Single mutations in a nanobody designed against a Bacillota protein

The target was a large polyvalent protein associated domain-containing protein from Bacillota, and the sequence used may represent one domain of it. The binder was a 115-residue nanobody (VHH). All structures and binding effects described here were computed, and none were measured.

Target sequence: MKSTIVQSNSFEANRFKTISDFKDCMRWHGEVEFEWNGKNYSITHPDKISISEANKQETEKLCSTADEALEYKVGDDRLRDVITQVTVWSRTI

Starting nanobody: EVQLVESGGGLVQTGDSLRLSCAASGSLTDDFEAAWFRQAPGKQRELVARVNSYDIAEYADFAKVRFTISRDTAKQTVYLQMSSLRPEDTAVYYCAVLDDDRLYWGQGTQVTVSS

A model of the two together, with the target as the first chain:
């Protein structure tokens, strides 16, 4: 008999499982706080998608589409390449 | 310009049912998508349910069994049928509609469930 292991939900439940999940979040103006390689990032939706390193407004990029946001550099990585692996501390959708 | 008007909130007892309605003024396409969110005091706003343009619904874990989202495109109205209500369902419930890449929000309706 094989049981389903209940995973910790503190941050795994928030994780974007696919790029499509991330794009859906952006379509619904989801606000996201995430971490990659020890740095924290924020996504908000003032008029366009705003992505920046947390507390570093000078790193802000305003993106018209989720695909543009996915080109944002998180350290040496494109967000597109790591978005399904980042630790999502919180998201509104 | 589209405006959303929510109704159906109120004070109910544990175990009661309640139907929330969200009617749009102005024109939506038949392809609008809709969602209900809720926010309890001191907590983040969280998704309750959403429904796409094909009427395929997705639910938060706490809502899967007890709540049903639907839309009526002819009336431009979104519903949330809530059953078996519990005190932890107490929150402001917000309707949201996504149409032509525009996101619209209602002002929210209070649902309070007493024990």

The site comprised the target's helical residues D24, R27 and W28, strand residues E31, S90 and R91, and loop residues H29, T92 and I93. In the starting model, the binder's E33 formed a salt bridge with target R27. Binder residues E33, A35, L98 and L103 lay against target W28, with L98 also reaching R27 and L103 reaching H29. The framework residues F37 and L47 rested on target I93.

Residues were numbered sequentially along each chain, without an antibody numbering scheme. Each mutant was made from, and compared with, the best design up to that point, called the parent sequence.

1. A96V enlarged a binder residue in CDR3 that only grazed target W28. The binder bearing A96V was predicted to stick to the target about as well as the parent sequence. The valine did pack against W28, so there appeared to be room for its extra methyl groups, but the added contact brought no evident benefit. A96 was retained.

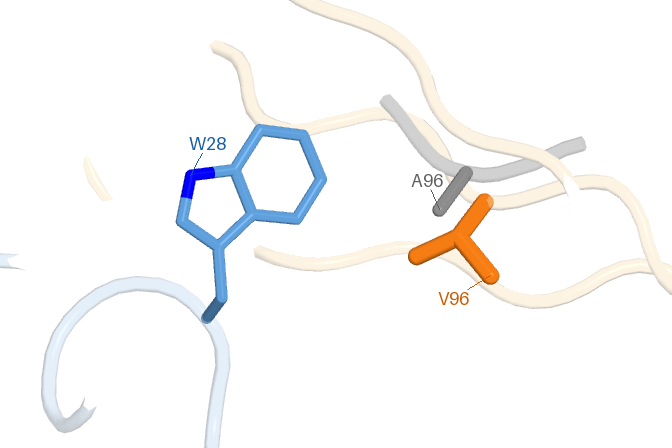
A96V beside target W28, with the old side chain in gray, the new one in orange and the target's residues in blue. The close-ups each come from a single predicted structure, whose polar contacts are dashed; the text goes by what most predictions agree on, which may be fewer bonds.

2. E33K reversed the charge of the binder's CDR1 glutamate, which paired with target R27 and lay against W28. The E33K variant was predicted to bind far worse, and it was discarded. No reliable pose was obtained. A lysine cannot form a salt bridge with arginine, and the likely cost was the replacement of an attraction by a repulsion.

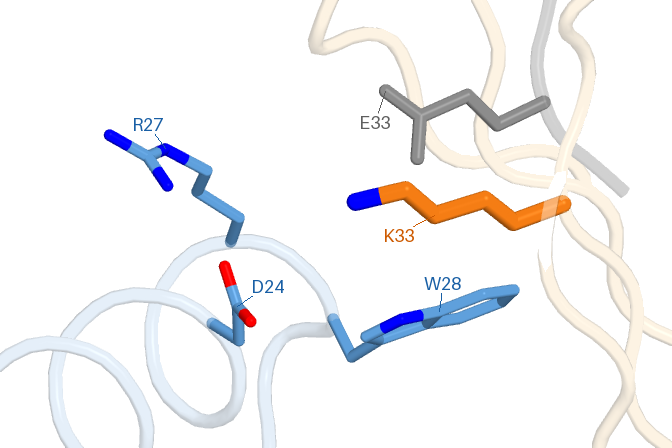
E33K with target D24, R27 and W28.

3. L103G removed the side chain of a binder leucine in CDR3 that touched target W28 and H29. The predicted effect on binding was strongly unfavorable, and the leucine was kept. The mutant could not be placed on the target with confidence. Glycine probably left the two rings without their nonpolar partner, and it may also have made the loop more flexible.

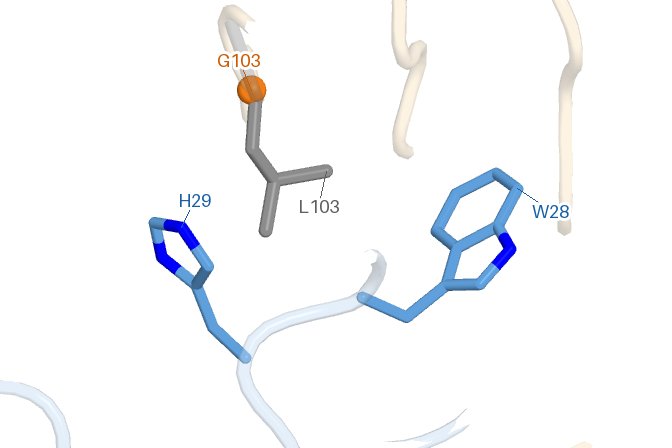
L103G laid onto the pose of the parent sequence, with target W28 and H29.

4. L98H put an imidazole ring in place of the binder's CDR3 leucine that rested on target R27 and W28. The binder with L98H was a weaker predicted hit than the parent sequence and was set aside. Its pose was uncertain. A flat, polar ring may have been a poor substitute for leucine against the tryptophan and the hydrocarbon stem of the arginine.

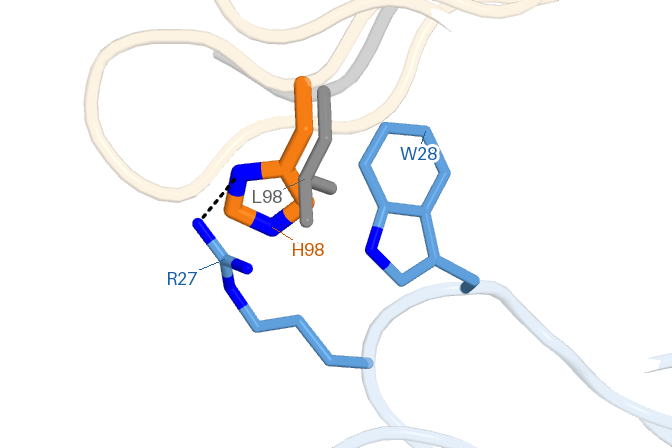
L98H with target R27 and W28.

5. L98F replaced the same leucine, in contact with target R27 and W28, with a larger, aromatic side chain. The result was predicted to be a looser binder than the parent sequence and was not kept. The model again gave no dependable pose. Since phenylalanine is hydrophobic, nonpolar character alone seemed insufficient here, and size or shape probably mattered too.

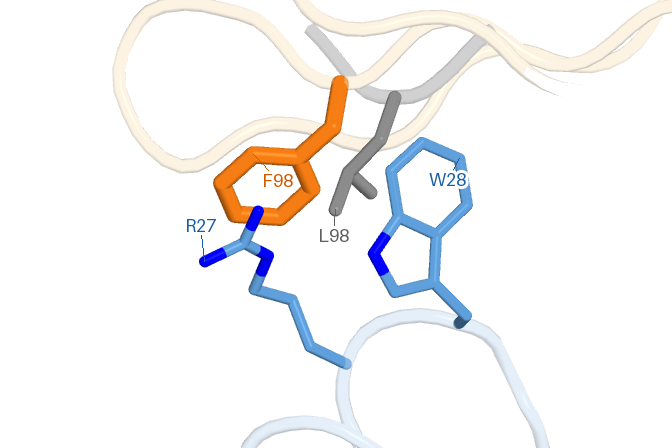
L98F with target R27 and W28.

6. L98A cut the binder side chain lying on target R27 and W28 back to a methyl group. The binder bearing L98A was expected to stick less well than the parent sequence, which stayed unchanged. No well-defined binding mode emerged. Alanine was presumably too short to cover the surface that leucine had covered.

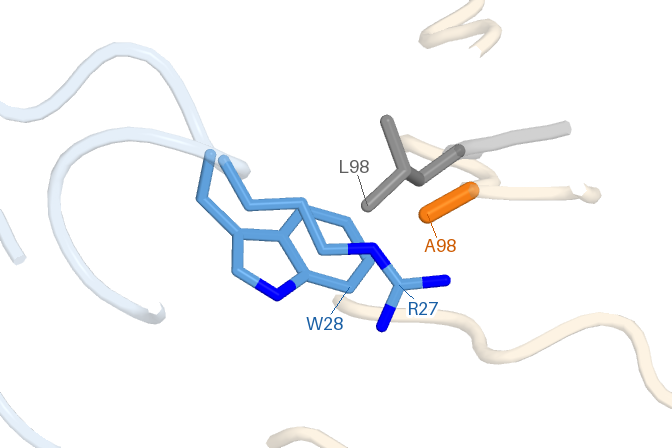
L98A with target R27 and W28.

7. L98T introduced a short, branched side chain with a hydroxyl group at the binder's contact with target R27 and W28. The L98T variant was predicted to bind worse and was dropped. Threonine still touched both residues, but the binder's L47 lost its contact with target I93. Taken together, the substitutions at position 98 suggested that leucine's length and aliphatic shape suited this spot better than a ring or a shorter side chain.

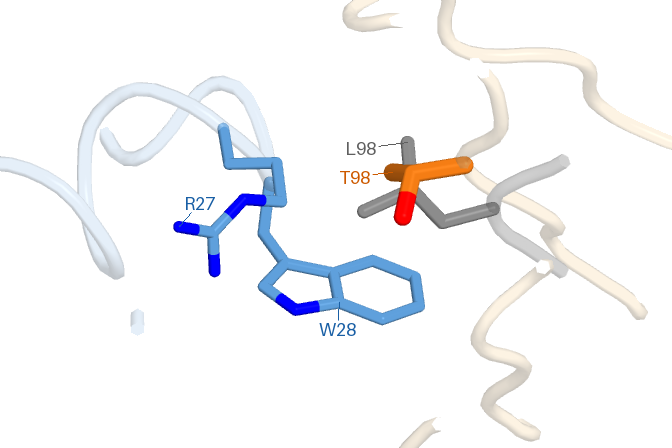
L98T with target R27 and W28.

8. R102E reversed the charge of a binder residue in CDR3 that had no persistent contact with the target. The computed effect on binding was favorable, and this mutant became the parent sequence. E102 made no persistent contact either, but the pose shifted, bringing the binder's E33 close to the like-charged target D24. These contacts did not explain the gain. Altered loop conformation or longer-range electrostatics, perhaps involving target R27, remained possibilities.

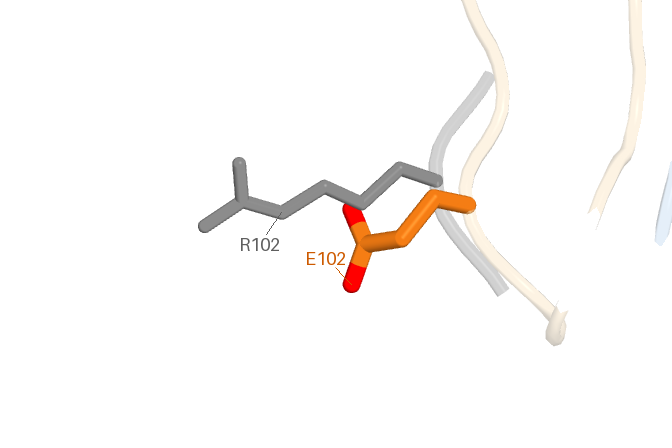
R102E, with no target residue close enough to be drawn.

9. D30S, made in the parent sequence now carrying R102E, removed a negative charge from a binder position in CDR1 with no lasting target contact. The binder with D30S was a comparable predicted hit to the parent sequence, and D30 was retained. The serine also stayed clear of the target, suggesting that this charge contributed little.

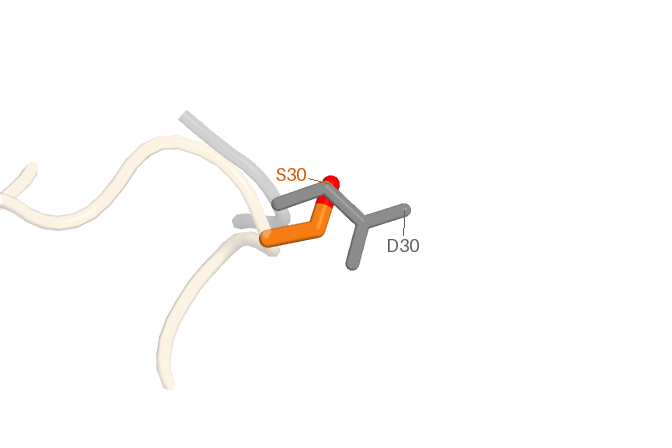
D30S, with no target residue near enough to be shown.

10. L103N exchanged the binder leucine against target W28 and H29 for a polar amide of roughly similar size. The result was predicted to be a much looser binder than the parent sequence and was rejected. It had no reliable pose. Asparagine gives up hydrogen bonds to water when buried, and it probably found nothing at the two rings to repay that cost.

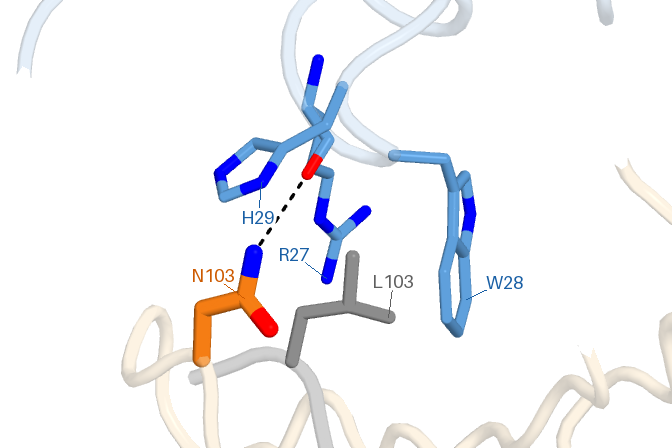
L103N with target R27, W28 and H29.

11. A34G removed the methyl group of a binder residue in CDR1 that made only marginal contact with target W28. The binder bearing A34G was predicted to stick about as well as the parent sequence, and the mutation was not carried forward. The pose shifted, while the glycine remained at the fringe of W28. The methyl group therefore seemed dispensable.

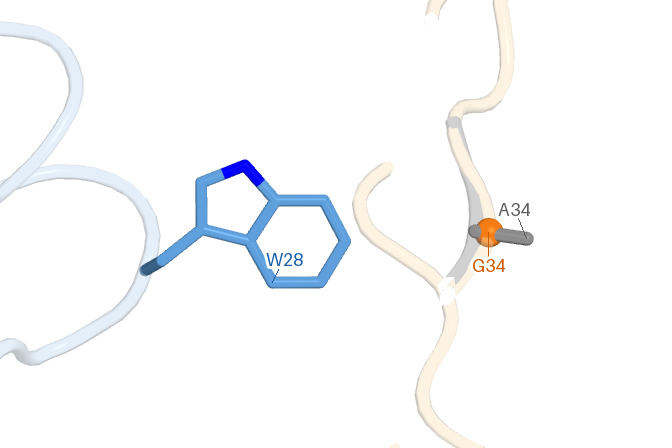
A34G with target W28.

12. A35E placed a longer, negatively charged side chain where the binder's CDR1 alanine sat against target W28. The A35E variant was predicted to bind far worse, so the alanine stayed. No confident placement was found. Glutamate may have crowded the tryptophan, buried an unpaired charge or been repelled by target D24, and this one substitution could not separate those causes.

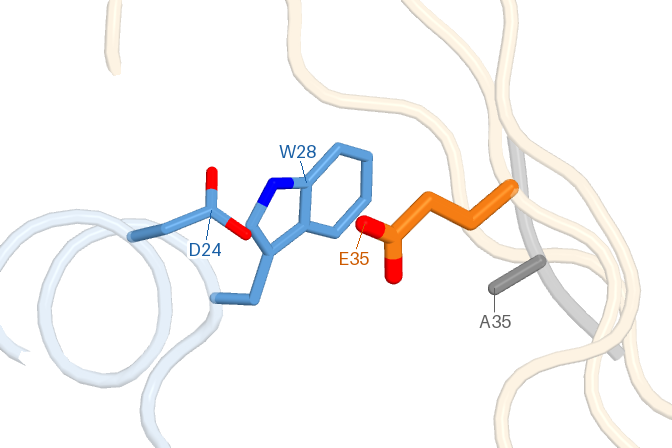
A35E with target D24 and W28.

13. E58S shortened and neutralized a binder residue in CDR2 that had no stable contact with the target. The predicted effect on binding was essentially null, and E58 was kept. The serine formed no stable contact, although the pose moved and the binder's R50 came to rest on target W28. As with A96V, an additional contact with the tryptophan did not by itself improve the prediction.

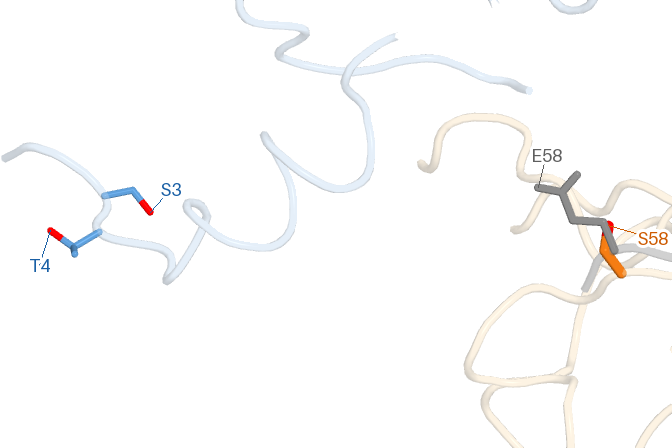
E58S with target S3 and T4.

14. Y59F removed the hydroxyl group from a binder tyrosine in CDR2 that did not consistently touch the target. The binder with Y59F was modelled as a hit comparable to the parent sequence, which was left as it was. The phenylalanine likewise stayed out of the interface, so the hydroxyl probably had little part in recognition.

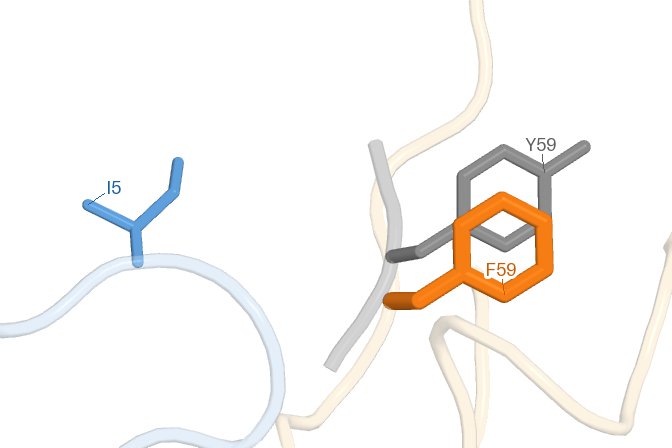
Y59F with target I5.

15. L103Y substituted a large aromatic side chain for the binder leucine touching target W28 and H29. The result was predicted to be a looser binder than the parent sequence and was not adopted. Tyrosine kept both contacts, and the binder's E33 was no longer close to target D24, yet relief of that like-charge pairing did not yield a net gain. The loss was smaller than with glycine or asparagine, suggesting that the ring supplied some of the needed nonpolar surface but fitted less well than leucine.

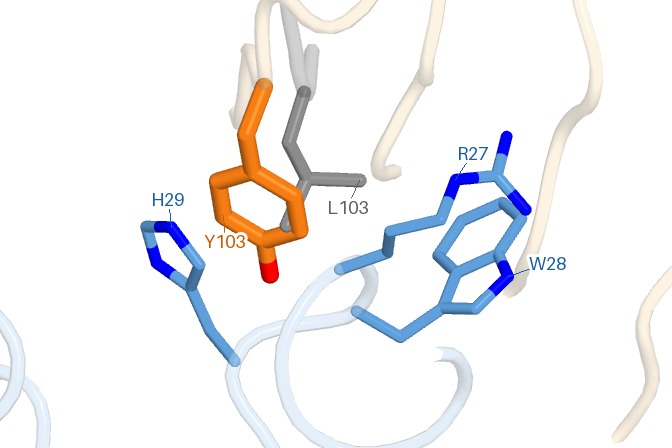
L103Y with target R27, W28 and H29.

16. L103Q placed a longer, flexible amide at the binder's contact with target W28 and H29. The binder bearing L103Q was expected to stick far less well than the parent sequence and was discarded. Its pose could not be established. Glutamine's extra methylene did not avert the large loss seen with asparagine, supporting the inference that position 103 needed hydrophobic bulk.

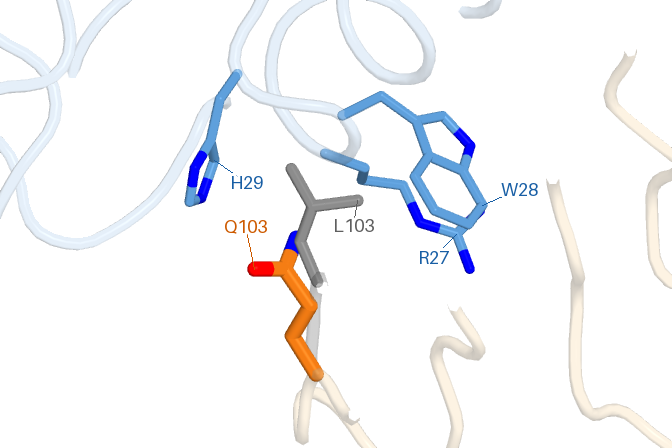
L103Q with target R27, W28 and H29.

17. A34Y introduced a large aromatic side chain at the binder's CDR1 position that only brushed target W28. The A34Y variant was predicted to bind better, and it replaced the parent sequence. The tyrosine itself still made only marginal contact with W28. Elsewhere, the binder's F37 gained contacts with target W28 and T92, the binder's Q44 formed a hydrogen bond to the backbone of target E31, and the salt bridge between binder E33 and target R27 was lost. The benefit was probably indirect, with the added bulk, unlike glycine, perhaps adjusting CDR1 so that the framework sat more closely on the target.

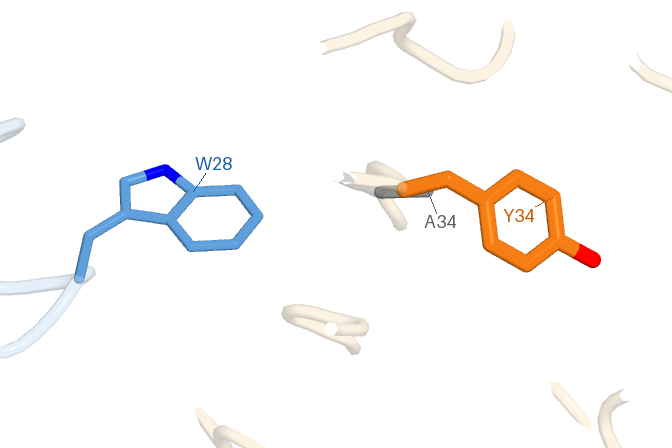
A34Y with target W28.

The best design overall carried A34Y+R102E. It was predicted to bind far better than the starting nanobody, although its modelled interface was only moderately confident.

Final nanobody: EVQLVESGGGLVQTGDSLRLSCAASGSLTDDFEYAWFRQAPGKQRELVARVNSYDIAEYADFAKVRFTISRDTAKQTVYLQMSSLRPEDTAVYYCAVLDDDELYWGQGTQVTVSS

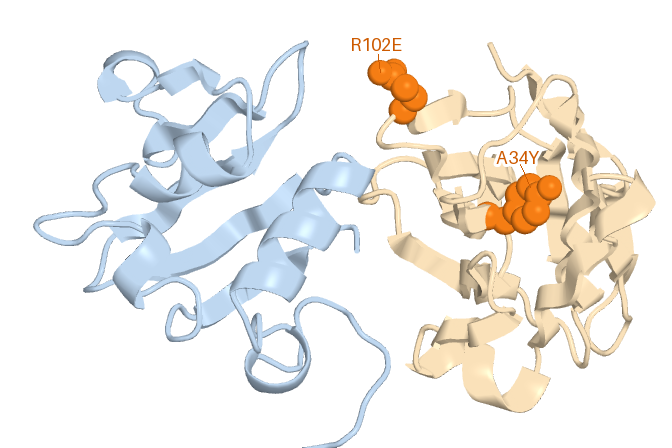
The whole final complex, with the target in pale blue, the binder in pale orange and the side chains that differ from the start as orange spheres.

Overall, the predictions favored a binder that surrounded target W28 with well-fitted, largely nonpolar surface, supplied in the final model by E33, A35, F37, L98 and L103. Leucine was preferred at 98, against target R27 and W28, and at 103, against W28 and H29. Alanine was preferred to glutamate at 35. A second patch engaged the target's C-terminal end: binder F37, L47 and R50 lay on I93, F37 and R45 on T92, and Q44 on R91. Binder L47 also made a backbone-to-backbone hydrogen bond with target T92, and Q44 bonded to the backbone of target E31. Salt bridges joined binder D101 to target R27 and binder R50 to target D24. This second patch and these two salt bridges were not tested by mutation.

The predictions also favored tyrosine at 34 and glutamate at 102, apparently through indirect effects, and were indifferent to the changes tried at 30, 58, 59 and 96. They argued against glycine or a polar amide at 103, glutamate at 35 and lysine at 33, the last tested while E33 still paired with target R27. Less severely, they disfavored tyrosine at 103 and either a ring or a shorter side chain at 98.